A glutamate flanked by a leucine and a lysine stands on one helix of the target, a DUF3967 domain-containing protein from Bacillaceae. The binder is a 112-residue nanobody.

Target sequence: MMNNQISDEYISVSKAEELTGIPNATLKRYVLNHSEFIQFKKQGREYRIKVTELEKLKLIRKLYNEGLKKEAVHERLVAEGIPVTIIVNESEDKSLVFVNEELTELKKMLKMQMEFNQHLLQELHELKQMVNRKEAEMIQELRNSMKQAKDEAMKVLQEAAASKEKRSWFSRLFKR

Starting nanobody: EVQLVESGGGLVQAGGSLRLSCVASGITVGDFSMAWYRQPPGNERDWVATIFDDKPVYADSVKGRFTVSRDNAKNTLYLQMNSLEPEDTATYYCWDSKFNIWGQGTLVTVSS

Backbone model:
Amino acid sequence: MMNNQISDEYISVSKAEELTGIPNATLKRYVLNHSEFIQFKKQGREYRIKVTELEKLKLIRKLYNEGLKKEAVHERLVAEGIPVTIIVNESEDKSLVFVNEELTELKKMLKMQMEFNQHLLQELHELKQMVNRKEAEMIQELRNSMKQAKDEAMKVLQEAAASKEKRSWFSRLFKR
Amino acid sequence: EVQLVESGGGLVQAGGSLRLSCVASGITVGDFSMAWYRQPPGNERDWVATIFDDKPVYADSVKGRFTVSRDNAKNTLYLQMNSLEPEDTATYYCWDSKFNIWGQGTLVTVSS
């Protein structure tokens, strides 16, 4: 079955305007100026923006409203930890089509790499939680061992004190 | 540390309902968007719904059947799934836009 439709996860700029309150032309400008941070697709004359990217567009608007220029907005997006997205424009009937077979394979490999990276991030999160749990267990074991050693030392001191009292009692018996 | 934990999955008959929960912890949740995704067995992860600024947005395949909502005081995202179909069988994942973090997933199986 052939399927050339764009996923409904990508919404029109008009829908994005409705959701964000950011004017259509402004949204297009933000997408173009910060395309490395925003997942979108261009189909003919229309732009479609991945719905999960709307938060980034609000942040970009906030930063421009604060008086930041394009470069400062870029630096701020990096500082917020927003990952750079790899955007491959889909070309339908362009002179670049003869290169497109290699670009299509690269796009497929990048998509698989992105999915693998998301999986690795999940595994790293799980591993970090396991390490934290093991660390807490080790600290508790250390505390228990220290308490046990402390209790044993107190026992030895109590036994030594008892022996000293016995010797003192014998000393008094033999003195006069 | 930021953590998302899904729950509420299970086995349900076609036409039934389930409510999924995603509890966020270790973060101060502001007005950041959150989303549900699902991965059918042997298939790619598909977008299901997003809540953005308290406005829900749905994939066409779930409109009218699923409702996403959020309780910001409890840092919890919900997905009410009604009129479930066998095609809804998948592992459902919660996603947070601020940290780009996924939960572990909760399995939903819809039997015919």

Every structure and binding effect here is a computed prediction, and none was measured. Residues are numbered sequentially along each chain, not by an antibody scheme. All mutations are in the nanobody.

## Design 1: positions 57, 95 and 99

The starting nanobody has no reliable pose, so its contacts are unknown. What does V57→I + W95→F + Y99's introduction, F99→Y, do across CDR2 and CDR3?

The design ranks better and becomes the running best. I57 rests against the target's L19 and V51, F95 grazes T52, and Y99 lies on G81. Isoleucine plausibly suits that hydrophobic pair, but the three mutations share the credit.

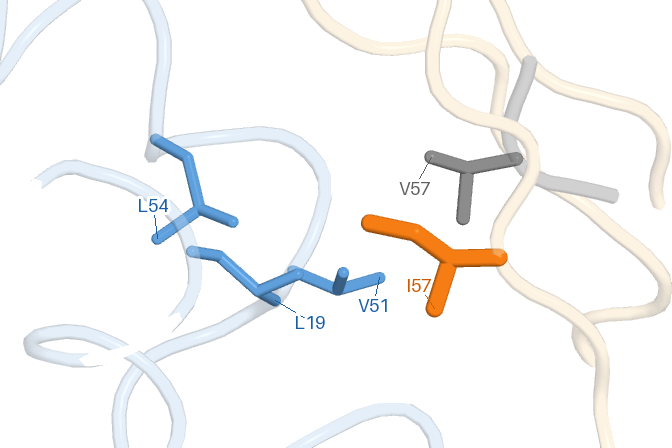
V57→I beside the target's L19, V51 and L54, with the old side chain gray, the new one orange and target residues blue. Each close-up shows one of several predicted models, with close polar atoms joined by dashes; a bond that most other predictions lack is treated as absent in the text.

## Design 2: positions 53, 95 and 97

The binder's D53 forms a salt bridge with the target's K58, while F95 brushes T52 and S97 packs against it. How does D53→Y + F95→T + S97→Y fare?

It ranks far worse, with no dependable pose. Losing the salt bridge or crowding T52 could be responsible.

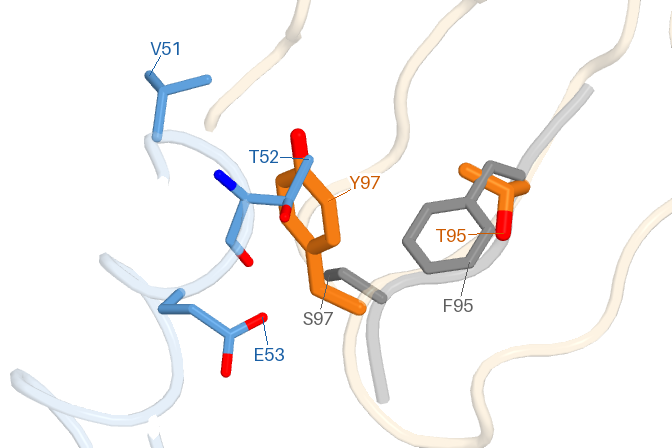
S97→Y and F95→T overlaid on the earlier pose, near the target's V51, T52 and E53.

## Design 3: positions 55, 57 and 95

The binder's K55 hydrogen-bonds to the backbone of the target's L19, I57 meets L19 and V51, and F95 skims T52. What follows from K55→D + I57→V + F95→W?

Predicted affinity is far lower, and the pose becomes uncertain. Aspartate cannot donate lysine's hydrogen bond, but two earlier mutations are also undone, so the cause is unresolved.

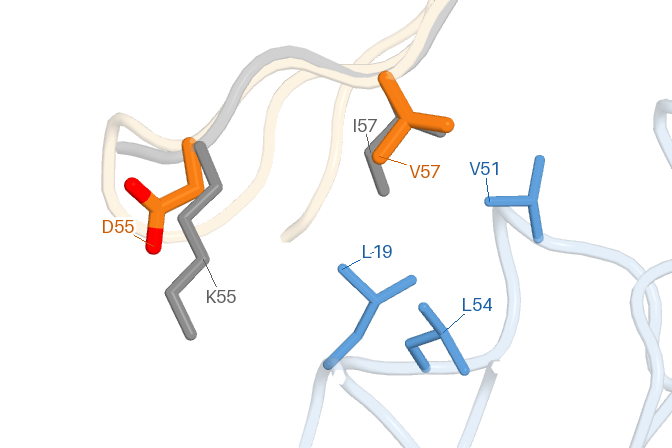
I57→V and K55→D overlaid on the earlier pose, near the target's L19, V51 and L54.

## Design 4: position 59

A59, in CDR2, makes only glancing contact with the target's D8. Does A59→G matter?

It gives a better predicted binder and is carried forward. G59 touches D8 just as lightly, so the contacts do not explain the gain.

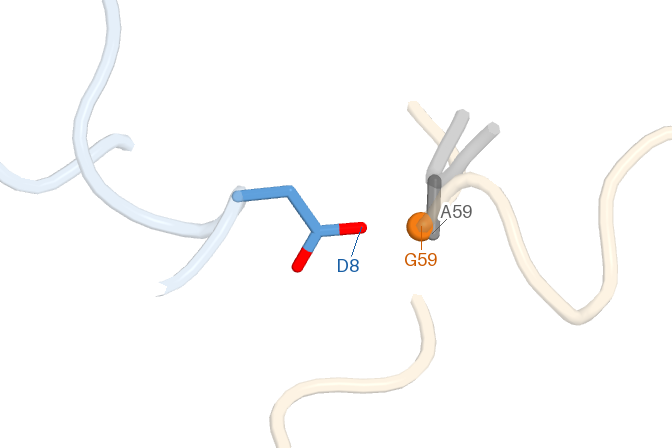
A59→G beside the target's D8.

## Design 5: positions 31, 50 and 97

The binder's D31 grazes the target's E55, and T50 grazes V51 and T52. S97 lies against T52 and hydrogen-bonds to its backbone. What comes of D31→N + T50→H + S97→W?

The design is predicted to bind far worse and cannot be placed reliably. Both designs with an aromatic at 97 lose their pose, suggesting limited room, though each carries other mutations.

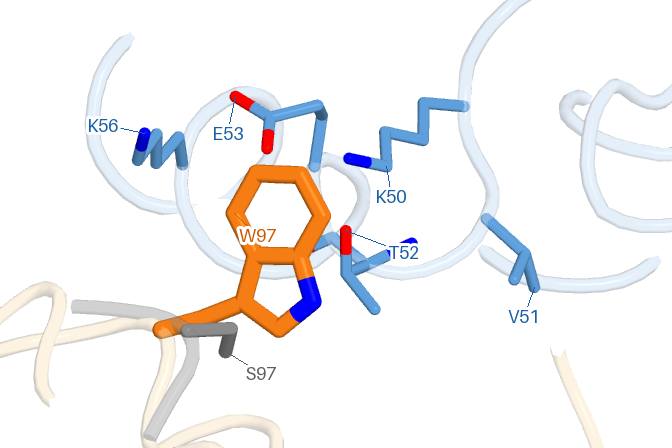
S97→W overlaid on the earlier pose, near the target's V51, T52, E53 and K56.

## Design 6: position 53

The binder's D53 pairs with the target's K58. What is the effect of D53→E, which keeps the charge and adds one methylene?

Predicted affinity is higher, making this the running best. E53 retains the salt bridge, although it also approaches the target's like-charged E55. The longer side chain may reach the lysine more comfortably.

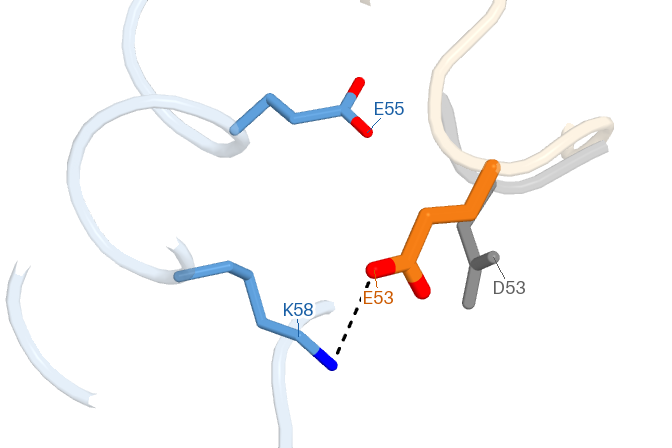
D53→E with the target's E55 and K58.

## Design 7: position 99

Y99, in CDR3, lies on the target's G81. How does Y99→E compare?

It is a far poorer predicted binder. E99 finds no lasting contact, and the pose shifts. The binder's T50 now packs against V51 and S97 hydrogen-bonds to E55, while E53 moves away from E55. However, F32 leaves K56 and K98 loses its salt bridge to E80. A ring probably covers the exposed glycine backbone better than a carboxylate, which the neighboring E80 may also repel.

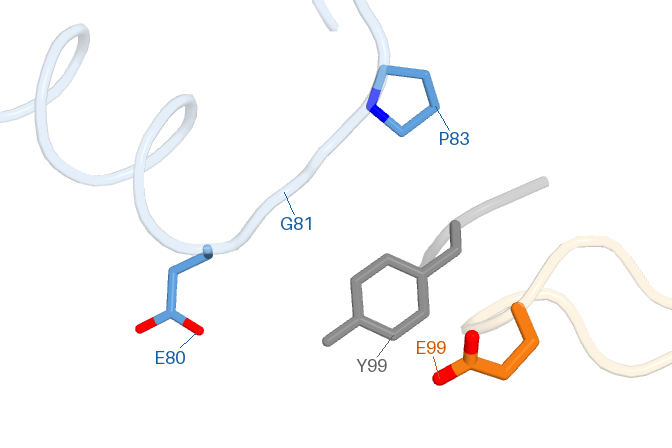
Y99→E near the target's E80, G81 and P83.

## Design 8: positions 52, 53 and 100

The binder's F52 nestles among the target's L19, T20, L54, E55 and K58. Its E53 pairs with K58 close to E55, and N100 rests on P83. What happens with F52→V + E53→I + N100→S?

The design ranks far worse and has no trustworthy pose. Shrinking a widely packed ring and removing a salt bridge are both plausible costs, which this design cannot separate.

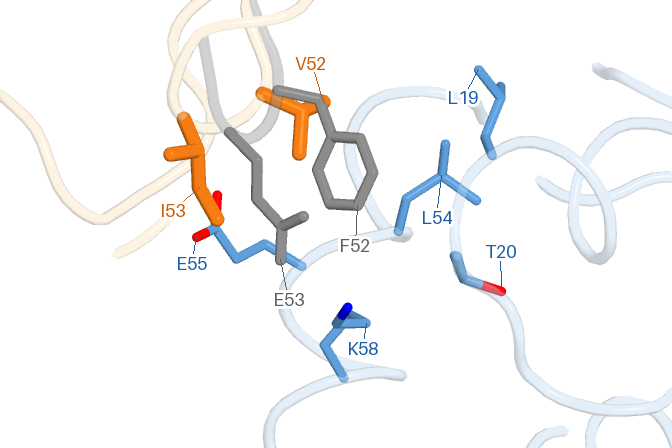
F52→V and E53→I overlaid on the earlier pose, near the target's L19, T20, L54, E55 and K58.

## Design 9: position 33

S33, in CDR1, sits against the target's E55 and hydrogen-bonds to it through the binder's backbone. What does S33→N do?

This one mutation makes predicted affinity far lower and leaves the pose undetermined. Asparagine has the same backbone, so its larger side chain may prevent the close approach that the bond needs.

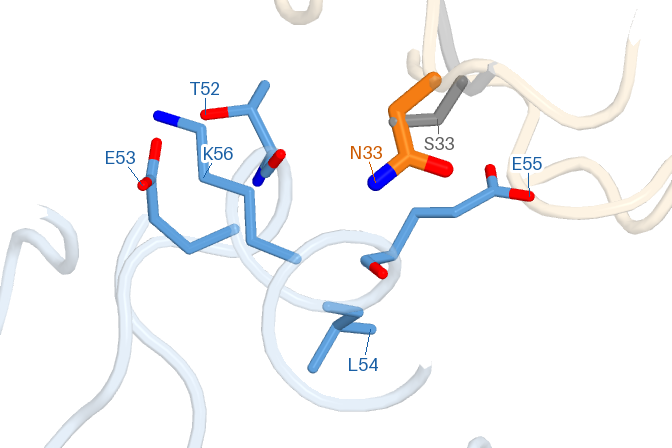
S33→N overlaid on the earlier pose, beside the target's stretch from T52 to K56.

## Design 10: position 32

F32, also in CDR1, packs against the target's E55 and K56. What does the added hydroxyl of F32→Y change?

The design is predicted to bind worse. Y32 keeps E55 but loses K56. The binder's T50 gains packing against V51, yet K98, Y99 and N100 let go of E80, G81 and P83 respectively. The hydroxyl may nudge the nanobody enough to detach that part of CDR3.

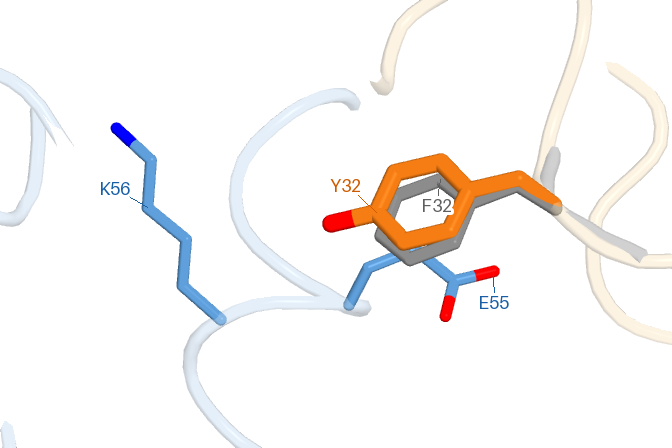
F32→Y with the target's E55 and K56, the old binder overlaid on the new pose.

## Design 11: positions 32, 57 and 95

In the running best, F32 meets the target's E55 and K56, I57 meets L19 and V51, and F95 now packs against T52. Where does F32→L + I57→W + F95→W lead?

It yields a far poorer predicted binder with no settled pose. All three remain hydrophobic, so shape is the likelier problem, though no single mutation can be blamed.

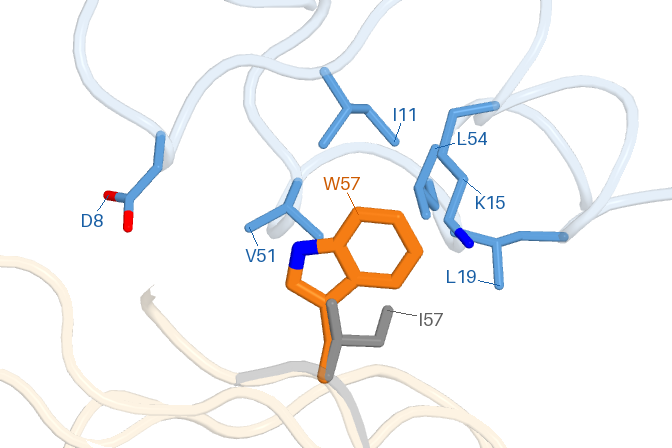
I57→W overlaid on the earlier pose, with the target's L19, V51 and L54 among its neighbors.

## Design 12: positions 33, 52 and 98

The binder's S33 bonds to the target's E55, and F52 lies between L19, T20 and the helix bearing E55. K98 forms a salt bridge with E80 and leans on I82. How does S33→T + F52→L + K98→Q rank?

It ranks far worse, without a reliable pose. A branch at 33, a missing ring at 52 and a lost charge at 98 could each contribute.

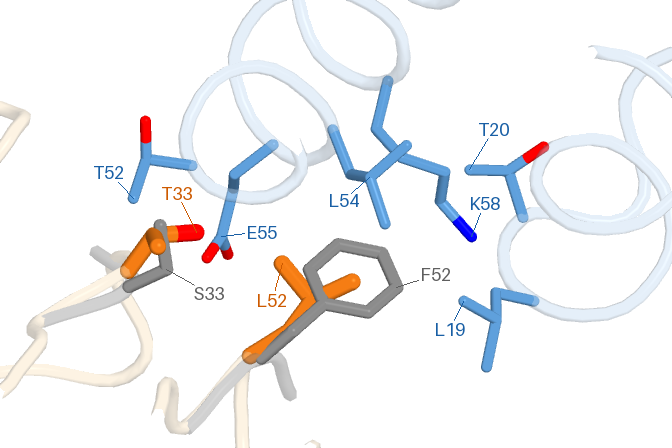
F52→L and S33→T overlaid on the earlier pose, near the target's L19, T20, L54, E55 and K58.

## Design 13: positions 33, 53 and 99

The binder's S33, E53 and Y99 engage the target's E55, K58 and G81 respectively. What results from S33→R + E53→D + Y99→L?

Predicted affinity is far lower, and no convincing pose emerges. D53 supported a pose in earlier designs, so suspicion falls more on the bulky arginine or the loss of the tyrosine ring.

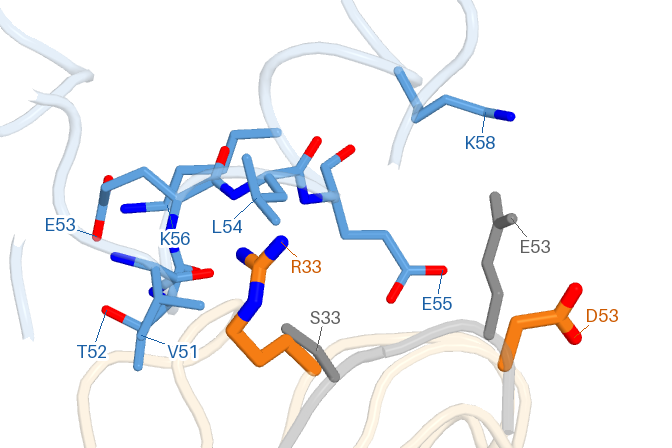
S33→R and E53→D overlaid on the earlier pose, near the target's T52, E55 and K58.

## Design 14: position 100

N100, in CDR3, rests on the target's P83. How does N100→D, similar in shape but charged, perform?

It ranks worse. D100 still touches P83 but places a negative charge near the target's own E53, and that repulsion probably accounts for the drop.

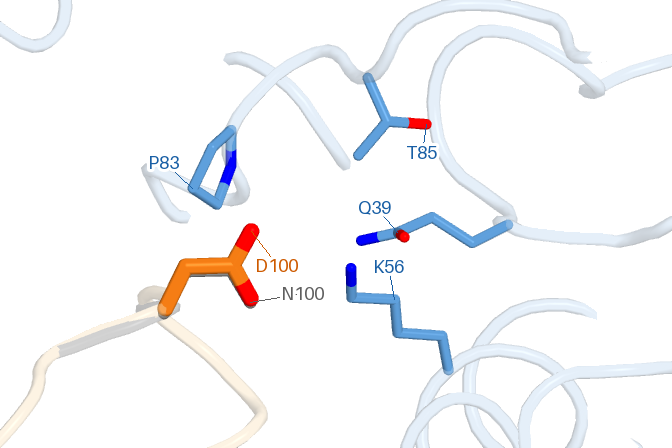
N100→D near the target's Q39, K56, P83 and T85, the old binder overlaid on the new pose.

## Design 15: position 52

F52, in CDR2, contacts the target's L19, T20, L54, E55 and K58. What does F52→I do by itself?

The design is predicted to bind far worse, and its pose is unresolved. Together with the valine and leucine designs, this suggests that a smaller aliphatic side chain cannot span the surface the ring covers.

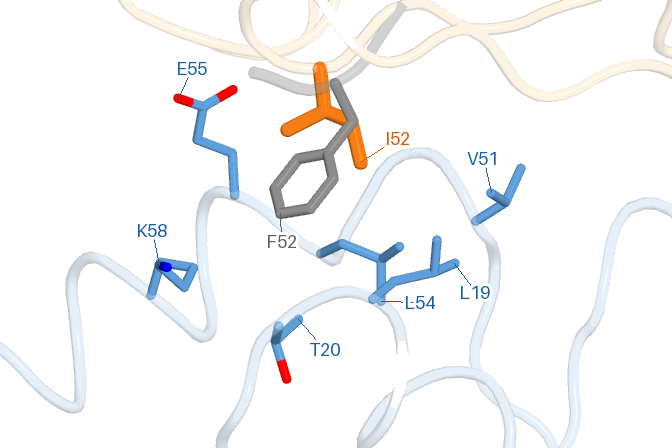
F52→I overlaid on the earlier pose, among the target's L19, T20, V51, L54, E55 and K58.

## Design 16: positions 28, 50 and 98

The binder's T28 has no lasting target contact, T50 brushes V51 and T52, and K98 pairs with E80 while leaning on I82. What is the effect of T28→N + T50→L + K98→R?

The result is a better predicted binder and the new running best. N28 still makes no steady contact, while L50 packs against V51 and T52. R98 gives up I82 but keeps the salt bridge and adds a hydrogen bond to the backbone of E80. Fuller packing and the added bond may both help, though neither is tested alone.

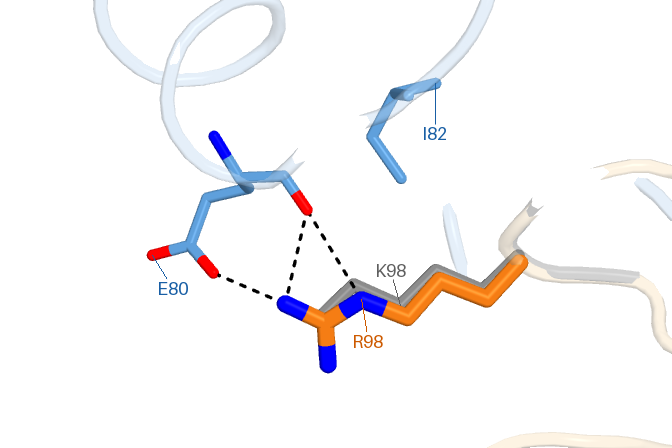
K98→R with the target's E80 and I82.

## What the predictions favor

Design 16 is the overall best, ranking far better than the start with a confidently predicted interface. It carries T28→N + T50→L + D53→E + V57→I + A59→G + W95→F + K98→R + F99→Y.

Final nanobody: EVQLVESGGGLVQAGGSLRLSCVASGINVGDFSMAWYRQPPGNERDWVALIFEDKPIYGDSVKGRFTVSRDNAKNTLYLQMNSLEPEDTATYYCFDSRYNIWGQGTLVTVSS

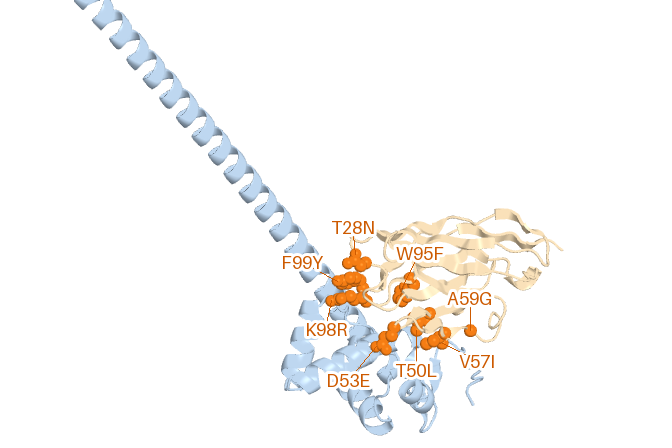
The final complex, with the target pale blue, the binder pale orange and side chains that differ from the start as orange spheres.

The predictions favor a hydrophobic center fitted to the target's L19, T20, V51, T52 and L54, supplied by the binder's F52, I57, L50 and F95. The ring at 52 has the most direct support. Beside the target's E55 and K56, they favor phenylalanine at binder position 32 and a small serine at 33, with another serine at 97 against T52.

Around that center, they favor glutamate at binder position 53 for the target's K58, a positive side chain at 98 for E80, tyrosine at 99 over G81 and neutral asparagine at 100 on P83. The framework's Y37, W47 and D60, never varied, reach the target's D8 and E9, and glycine is preferred at nearby 59.

The changes to avoid, by these predictions, are an aliphatic side chain at 52, a larger one at 33, a hydroxyl on the ring at 32, and negative charge at 99 or 100. Large aromatics at 57 and 97 and tryptophan at 95 also look unfavorable, but that evidence comes only from combined mutations.